# Designing an antibody Fv against a Raoultella helix-turn-helix transcriptional regulator

The target is a helix-turn-helix transcriptional regulator from Raoultella, possibly just one domain of it: MGYMIKSDYHLPPLVFTAQEINALTLGLSWVCHNTDADFKRIAKSTLAKIHSVTPDKLKEHIEYQSLLTGPGERDEAFFPELRHAINHRHKVQIAYCAKNERRSSRVIWPVALVYMEECWLLAGWCELRKDFRHFRTDRIIQIALLADKYNESRIGLLRKWRAQKGLRLDDEY

The starting Fv, with VH and VL each numbered sequentially: VH: QVQLLQSGAELVRPGSSVKISCKASGYTFTDYNMHWVKQRPGQGLEWIGQISPDDGTTHYNGNFRDKATLTADKSSSTAYMHLSSLTSEDSAVYFCARGDLENQPLDYWGQGTLVTVSA VL: DIQMTQSPASLSVSVGETVTITCRASENIAFWLIWYQQKQGKSPQLLVYAADKLADGVPSRFSGSGSGTQYSLKINSLQSEDFGSYYCQHFFGGSLTFGAGTKLEIK

Modelled complex:
């Protein structure tokens, strides 16, 4: 609860085409299928808001979706904690079991959760390696949210990460 | 061979302060954290805090945040602990111990420094 | 903070017996658990790290086990040099906490 968007904050009036509504509905359906229970609830609430303010003529376009999402199979353990840490710049200690079953402990400055075809990745600055690293969330055994916050802005770290690693994101999976 | 050599025993008055040293040899001083541990006579081990000699970053047990101050001197490979406002409860053996940056165990320990606080 | 409950507090046993010391954490600490031995008048020495990995030079009669919140140190065929105090320790969340210790004495 660091920064606050007011609970009653309203967007200015927006006009959407039927195809824009289709894209929004597909994205929110993806969130419903691929994220933790808390974020699924937020996505369902957002879908309900969009549906309630959509003109009746356009509601049928939501109901006639030709773009569908399958059920999610990704490990979503720790996602509420990881989203909280990213949003509030908390350091996170992780217990990690790599592909070769080597166990390690790392302190990470998390900057993003990255959806990939086979897994989710936690992207962050690794204190041990003094470099940006990627960790499959399905290989994280346990996390501990630290009270300590890292000093750099998250946006600044994200820009550095994208400059060094972003083009290679697909190559590293 | 890794060695941690601590300064000698201290006899001090209540209300005063003491500074204990821990000289490291046999490894690259800045590659590891230095930890400090308290042990009162006949009692168990209590973690005080740690310092990273590379950048001076410290973390403390909350019970010691107002009691202990950790510093390190890279040029002499020496870690220091300053204890302030001493009371009889501070009478103990104090150990330094090395821990790696992956939060591995305290693998090498100093010989201990006895601090006795006596009126 | 995570609490460590170590039991028993003391144990009187004979050479050759098998001893098990336990440590319970108030939260899941994964494999972030360590065991130390301290002989009287000496500094602690590392025995086991990462819950079940023996430190270099530790005799194979020592073994660590456990996961989650429950951990054990086992000493098979106790030797006279094994008497002393044993402490578990975690380093969960950037903080270190020791168990209260187990004093192992000759019967």
């Amino acid at each position: 609860m660091g920064y606050m968007i007011k609970s009653d904050y309203h967007l200015p009036p927006l006009v959407f085409t039927a195809q824009e509504i289709n894209a929004l509905t597909l994205g929110l359906s993806w969130v419903c299928h691929n994220t933790d229970a808390d974020f699924k609830r937020i996505a369902k609430s957002t879908l309900a808001k969009i549906h309630s303010v959509t003109p009746d003529k356009l509601k049928e376009h939501i109901e006639y979706q030709s773009l569908l999402t399958g059920p999610g199979e990704r490990d979503e353990a720790f996602f509420p904690e990881l989203r909280h840490a990213i949003n509030h710049r908390h350091k996170v200690q992780i217990a990690y079991c790599a592909k070769n079953e080597r166990r390690s402990s790392r302190v990470i400055w998390p900057v993003a959760l990255v959806y990939m075809e086979e897994c989710w990745l936690l992207a962050g600055w690794c204190e041990l390696r003094k470099d940006f690293r990627h960790f499959r969330t399905d290989r994280i055994i346990q996390i501990a949210l630290l009270a300590d916050k890292y000093n750099e802005s998250r946006i600044g770290l994200l820009r550095k990460w994208r400059a060094q690693k972003g083009l290679r994101l697909d190559d590293e999976y | 061979q890794v060695q941690l050599l601590q300064s000698g025993a201290e006899l001090v008055r209540p209300g005063s302060s003491v500074k204990i040293s821990c000289k490291a040899s046999g490894y690259t001083f800045t590659d590891y954290n230095m930890h400090w541990v308290k042990q009162r006579p006949g009692q168990g081990l209590e973690w005080i805090g740690q310092i990273s000699p590379d950048d001076g970053t410290t973390h403390y047990n909350g019970n010691f945040r107002d009691k202990a101050t950790l510093t390190a001197d890279k040029s002499s490979s020496t870690a220091y602990m300053h204890l302030s406002s001493l009371t009889s409860e501070d009478s103990a053996v104090y150990f330094c111990a090395r821990g790696d940056l992956e939060n591995q165990p305290l693998d090498y320990w100093g010989q201990g420094t006895l601090v006795t606080v006596s009126a | 903070d995570i609490q460590m409950t170590q039991s028993p507090a003391s144990l009187s046993v004979s050479v050759g017996e098998t001893v098990t010391i336990t440590c319970r954490a108030s939260e899941n600490i994964a494999f972030w658990l360590i065991w130390y031995q301290q002989k009287q008048g000496k500094s602690p020495q590392l025995l086991v790290y990462a819950a079940d990995k023996l430190a270099d030079g530790v005799p194979s009669r020592f073994s660590g086990s456990g996961s989650g919140t429950q951990y054990s140190l086992k000493i098979n065929s106790l030797q006279s040099e094994d008497f002393g105090s044993y402490y578990c320790q975690h380093f969960f969340g950037g903080s270190l906490t020791f168990g209260a210790g187990t004093k192992l004495e000759i019967k």

All structures and outcomes here are computed rather than measured, with rankings reflecting how a model judges each variant's predicted interface.

## The VL loops around target Gln93

What does VL Phe91→Tyr do to a starting design that has no reliable position on the target?

It ranks far higher and becomes the running best. VL Tyr91 hydrogen-bonds through its backbone to target Gln93. Tyrosine differs from phenylalanine only by a hydroxyl, which that bond does not use, so the contact alone does not explain the gain.

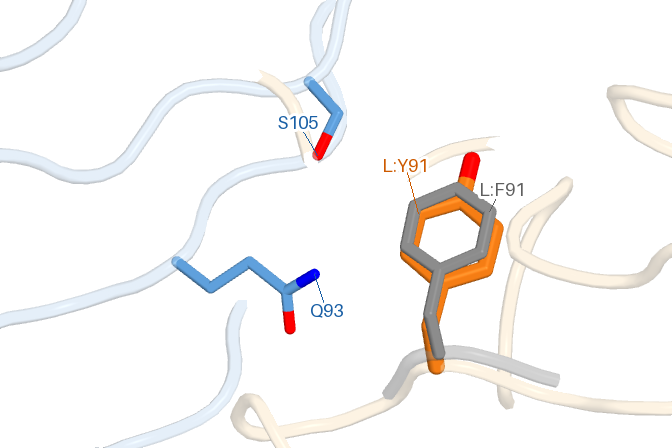
VL Phe91→Tyr near target Gln93 and Ser105, with the old side chain gray, the new one orange and target residues blue. In every panel, a dashed line is a polar contact in that particular model; the text goes by what most predictions agree on, which may be fewer bonds.

What follows from VL Trp32→Phe + VL Tyr91→Phe, when the tryptophan lies across target Gln93 to Ala95 and Gln142 to Ala144 and hydrogen-bonds to Ser105, and the tyrosine's backbone bonds to target Gln93?

The variant ranks far lower, and the model can no longer place it with confidence. Undoing the first replacement may be enough to explain this, so the smaller ring at VL 32 cannot be judged separately.

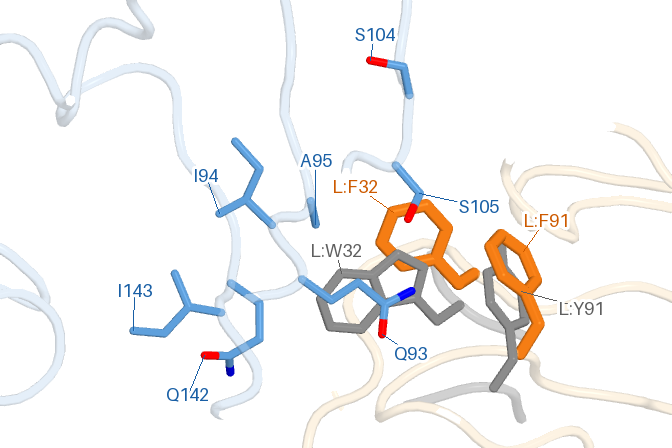
VL Trp32→Phe + VL Tyr91→Phe among target Gln93, Ala95, Ser105 and Gln142.

How does VL Gly93→Arg + VL Gly94→Tyr fare, where the first glycine's backbone bonds to target Gln93 and the second only grazes target Gln93 and Leu146?

It ranks lower and is set aside. VL Arg93 keeps the backbone bond and reaches target Val107, while VL Tyr94 hydrogen-bonds to target Lys91 and Glu127 and rests on Leu146 and Asp148. However, VL Tyr91 loses its bond to target Gln93, and VL Phe92 leaves target Gln142. Glycine permits backbone shapes that other residues resist, so the new contacts may come at the cost of distorting the loop.

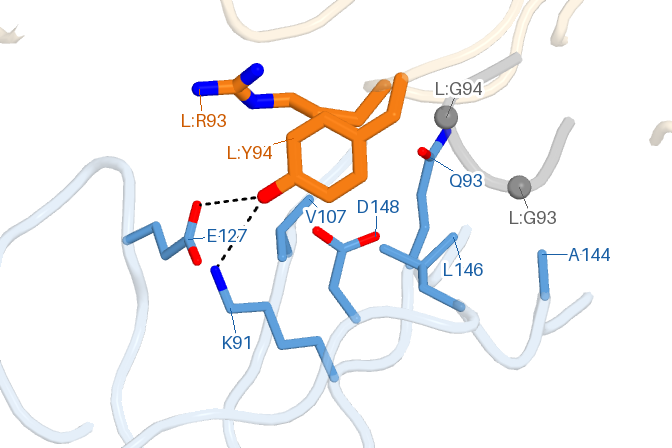
VL Gly93→Arg + VL Gly94→Tyr near target Lys91, Gln93, Val107, Glu127 and Asp148.

## The target strand carrying Arg103 and Ser105

What about VH Gln104→Thr + VL Phe31→Met, given that the glutamine just brushes target Ser105, while the ring sits against target Ala95, Arg103, Ser104, Ser105 and Ile141?

This pair ranks far lower, with no dependable predicted complex. A flexible methionine may be a poor substitute for a flat ring spanning neighbouring strands, though the VH replacement could also contribute.

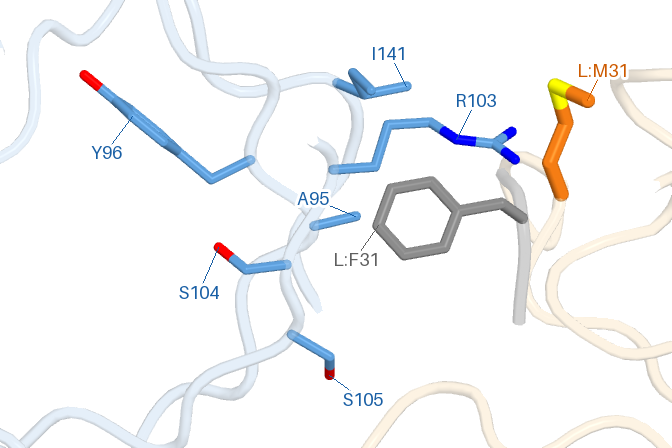
VL Phe31→Met, laid onto the earlier design's pose, near target Ala95, Arg103, Ser104 and Ile141.

What happens with VL Asp52→Glu + VL Tyr91→Arg, where the aspartate forms a salt bridge with target Arg103 and the tyrosine's backbone bonds to target Gln93?

The design ranks far lower, and its docking becomes uncertain. Glutamate keeps the charge but lengthens the reach, while arginine puts a positive charge where a ring was. Either could upset the fit.

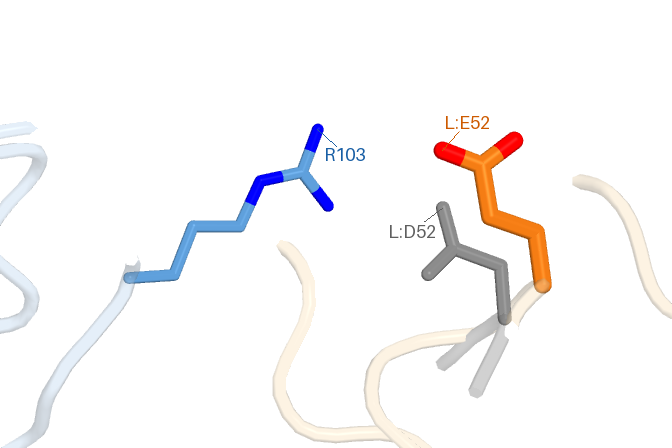
VL Asp52→Glu beside target Arg103.

How does the design respond to VL Trp32→Leu + VL Ala50→Val, replacing the broad ring that hydrogen-bonds to target Ser105 and an alanine whose backbone bonds to target Arg103?

It ranks higher, and both replacements join the running best. VL Leu32 rests only on target Ala95, and VL Val50 keeps the backbone bond. VH Glu102 gains a salt bridge with target Arg102 and contact with Ser104, and VH Asn103 bonds to the backbone of target Ser105, although VL Asn28 loses its bond to target Gln142. Less bulk at VL 32 may let CDR-H3 settle against the strand, but the trial does not separate the two replacements.

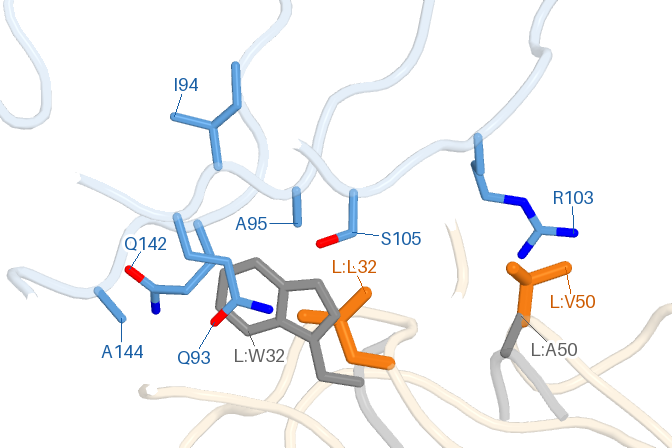
VL Trp32→Leu + VL Ala50→Val near target Gln93, Ala95, Arg103 and Ser105.

## CDR-L1 and CDR-L3 facing target Ala95 and Gln93

With VL Leu32 on target Ala95 and the VL Gly93 backbone bonded to target Gln93, what comes of VL Leu32→Phe + VL Gly93→Lys?

The result ranks far lower than the running best. VL Phe32 touches target Gln93, Ala95 and Ser105, and VL Lys93 keeps the bond while reaching target Ala144. Meanwhile VH Asn103 loses its bond to target Ser105, and VL Ala30 and Phe31 part from target Ile141 and Tyr96, respectively. The larger side chains may be nudging their neighbours out of place.

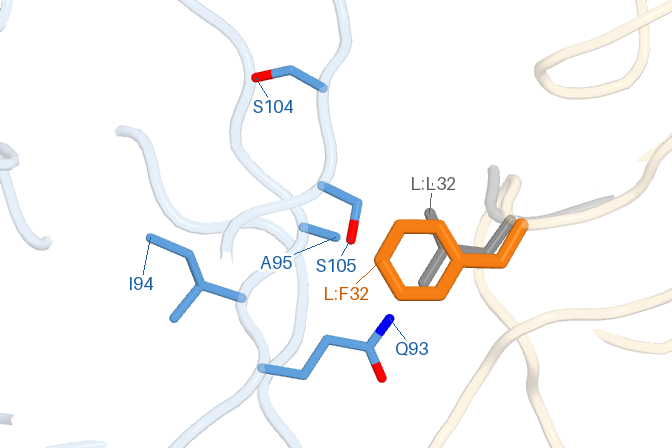
VL Leu32→Phe beside target Gln93, Ala95 and Ser105.

Where does VL Phe31→Ser + VL Gly93→Arg rank, when the ring contacts target Ala95, Tyr96, Arg103, Ser104 and Ile141, and the glycine bonds to target Gln93?

Far lower, and no convincing arrangement of the complex emerges. Serine is too small and polar to cover the ring's surface, a likely cause, though arginine at VL 93 also appeared in an earlier lower-ranking pair.

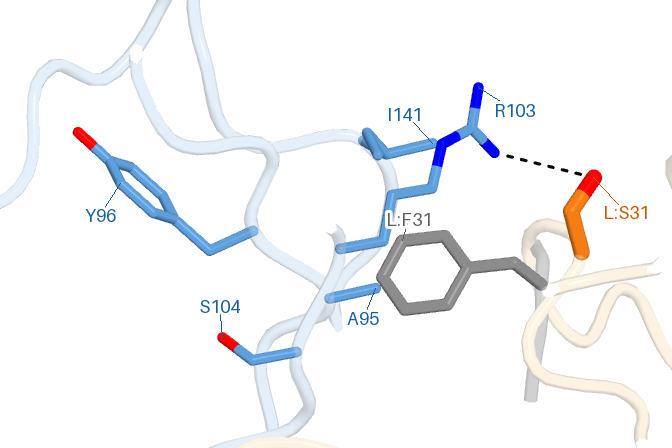
VL Phe31→Ser near target Ala95, Tyr96, Arg103, Ser104 and Ile141.

What is the effect of VL Leu32→Phe + VL Gly94→Arg, exchanging the leucine on target Ala95 and a glycine that skims target Gln93 and Leu146?

This variant ranks far lower. VL Phe32 meets target Ala95 and Ser105, and VL Arg94 forms salt bridges with target Glu127 and Asp148 but lies close to the positive target Lys91. VH His59 loses its hydrogen bond to target Asp148, and VL Ala30 and Phe31 again leave target Ile141 and Tyr96. That repeated loss points toward the shared phenylalanine, with charge repulsion as a possible added cost.

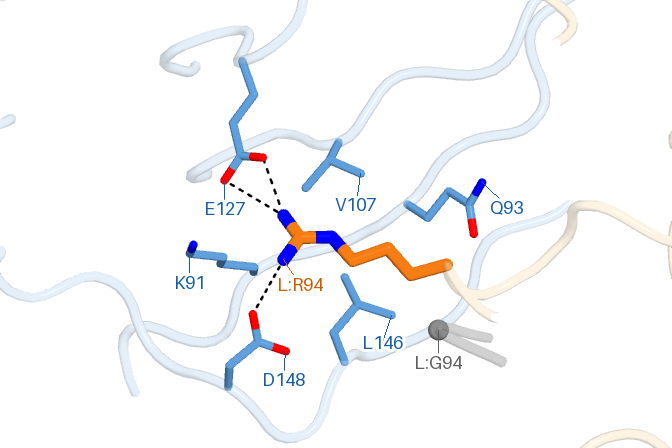
VL Gly94→Arg among target Lys91, Glu127 and Asp148.

## The rim near target Arg103 and Ile141

Does VL Lys53→Gln matter, where the lysine makes only glancing contact with target Arg103?

The ranking is about unchanged, so the running best keeps its lysine. Glutamine touches target Arg103 just as lightly, suggesting that the position is too peripheral for its charge to count for much.

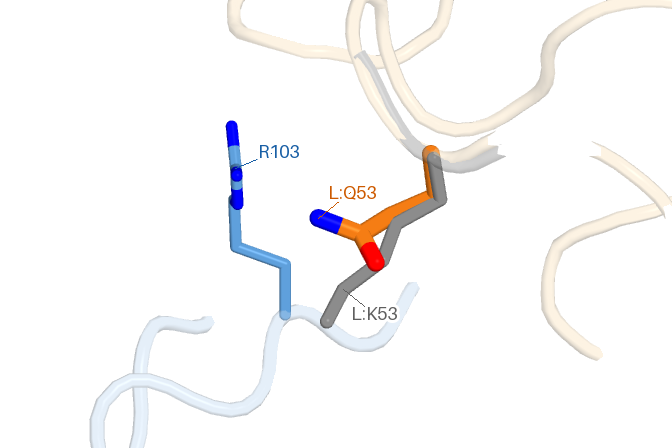
VL Lys53→Gln beside target Arg103.

And VH Pro105→Gln + VL Ala30→Gly, where the proline has no lasting target contact and the alanine leans on target Ile141?

Together they rank higher and are carried forward. VH Gln105 likewise makes no stable contact, and VL Gly30 only brushes target Ile141 and Gln142. The VL Asn28 backbone regains its bond to target Gln142, VL Leu32 reaches target Gln93, and VL Val50 settles against target Arg103, while VH His59 loses its bond to target Asp148. Both replacements loosen the backbone, so either may help the loops seat themselves.

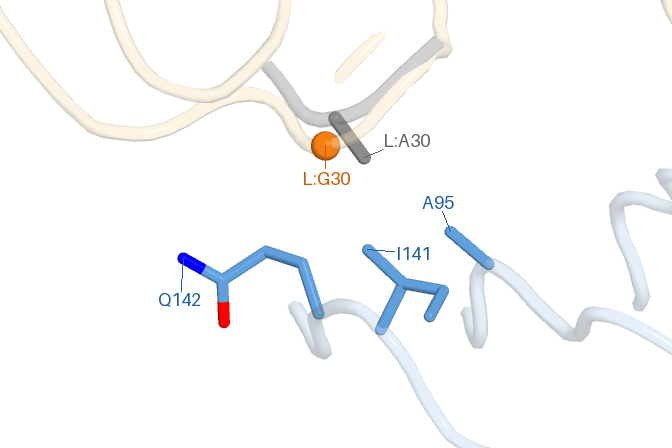
VL Ala30→Gly near target Ala95, Ile141 and Gln142.

## CDR-H2 and the VL contact surface

What does VH Asp54→Leu + VL Leu32→Asp do, given the aspartate's salt bridge with target Lys130 and the leucine's place against target Gln93 and Ala95?

It ranks far lower. VH Leu54 finds no consistent partner, and VL Asp32 merely grazes target Ala95, Ser105 and Gln142. VH Asp31 takes over the bridge to target Lys130, and VH Asp55 pairs with target Lys91, though near the like-charged target Glu127. VH Glu102 loses its bonds to target Ser104 and Arg106, and VH Asn103 its bond to the target Arg103 backbone. The new bridges apparently cannot offset these losses and a charge placed at a nonpolar contact.

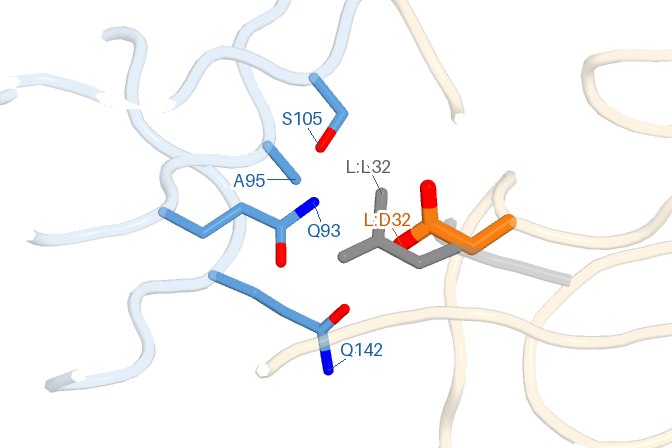
VL Leu32→Asp near target Gln93, Ala95, Ser105 and Gln142.

How does VL Leu32→Phe + VL Phe92→Val compare, with the leucine on target Gln93 and Ala95 and the existing ring along target Gln142, Ile143 and Ala144?

The pair ranks far lower. VL Phe32 covers target Gln93 to Ala95, but VL Val92 scarcely reaches target Gln93, Ala144 and Leu146. VH Leu101 gains contact with target Leu128, and VL Asn28 bonds to target Gln142 through its side chain instead of its backbone. Valine probably leaves the strand poorly covered, though the ring at VL 32 may share the blame.

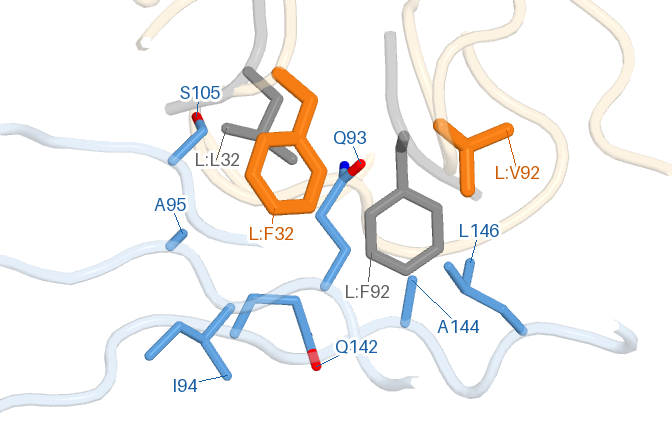
VL Leu32→Phe + VL Phe92→Val among target Gln93, Ala95, Gln142 and Ala144.

What does VL Gly93→Leu do on its own, at a residue whose backbone bonds to target Gln93?

It ranks lower. VL Leu93 keeps that bond and touches target Ala144, and the VL Gly94 backbone now also bonds to target Gln93. Yet VL Leu32 slips off target Gln93, and VH Glu102 loses its bond to target Ser104. A large side chain here seems to disturb the wider fit, consistent with the arginine and lysine variants.

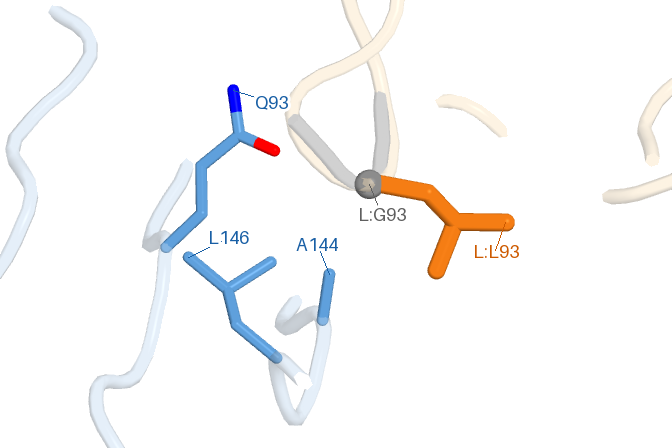
VL Gly93→Leu beside target Gln93, Ala144 and Leu146.

What results from VH His59→Lys + VL Asp52→Gln, where the histidine lightly touches target Asp148 and the aspartate pairs with target Arg103?

The design ranks far lower and has no trustworthy placement. Neutral glutamine cannot keep the salt bridge, a plausible cause, although the VH lysine may also matter.

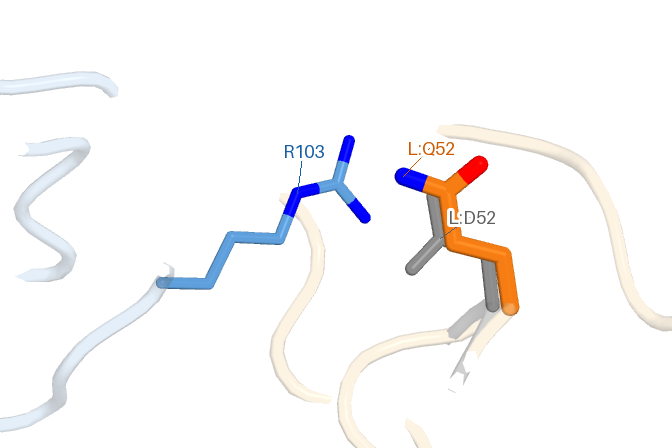
VL Asp52→Gln, laid onto the earlier design's pose, beside target Arg103.

## The whole interface

The best design overall carries VH Pro105→Gln + VL Ala30→Gly + VL Trp32→Leu + VL Ala50→Val + VL Phe91→Tyr. It ranks far higher than the start and has a confidently predicted interface.

Its sequence is: VH: QVQLLQSGAELVRPGSSVKISCKASGYTFTDYNMHWVKQRPGQGLEWIGQISPDDGTTHYNGNFRDKATLTADKSSSTAYMHLSSLTSEDSAVYFCARGDLENQQLDYWGQGTLVTVSA VL: DIQMTQSPASLSVSVGETVTITCRASENIGFLLIWYQQKQGKSPQLLVYVADKLADGVPSRFSGSGSGTQYSLKINSLQSEDFGSYYCQHYFGGSLTFGAGTKLEIK

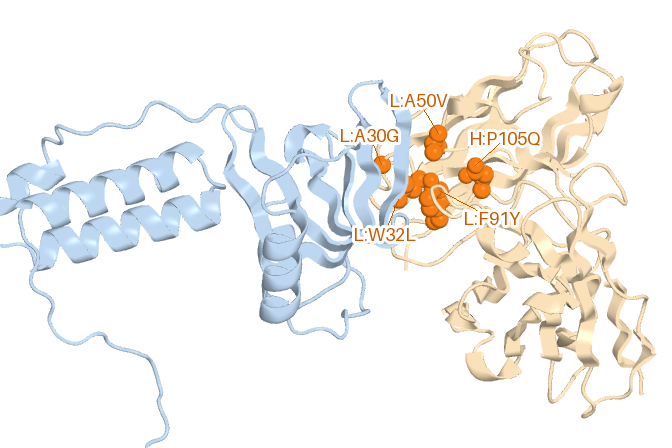
The whole final complex, with the target pale blue, the binder pale orange and side chains that differ from the start as orange spheres.

The predictions favor a binder that covers the target's strands with nonpolar side chains: an aromatic ring at VL 31 by target Ala95 and Ile141, another at VL 92 along target Gln142 to Ala144, and leucine at VL 32. They also favor acidic partners for the target's basic residues, pairing VL Asp52 with target Arg103, VH Glu102 with target Arg102 and Arg106, and VH Asp54 with target Lys130. Hydrogen bonds from the backbones of VL 28, 50, 91 and 93, and from VH Asn103 to the target's backbone, complete the modelled fit.

Single replacements directly support tyrosine at VL 91 and glycine at VL 93, while the other preferences rest on paired replacements or contacts alone. The predictions weigh against removing the contact rings, altering VL Asp52, putting phenylalanine or aspartate at VL 32, and adding bulk at VL 93 or 94, where new contacts come with the loss of established ones.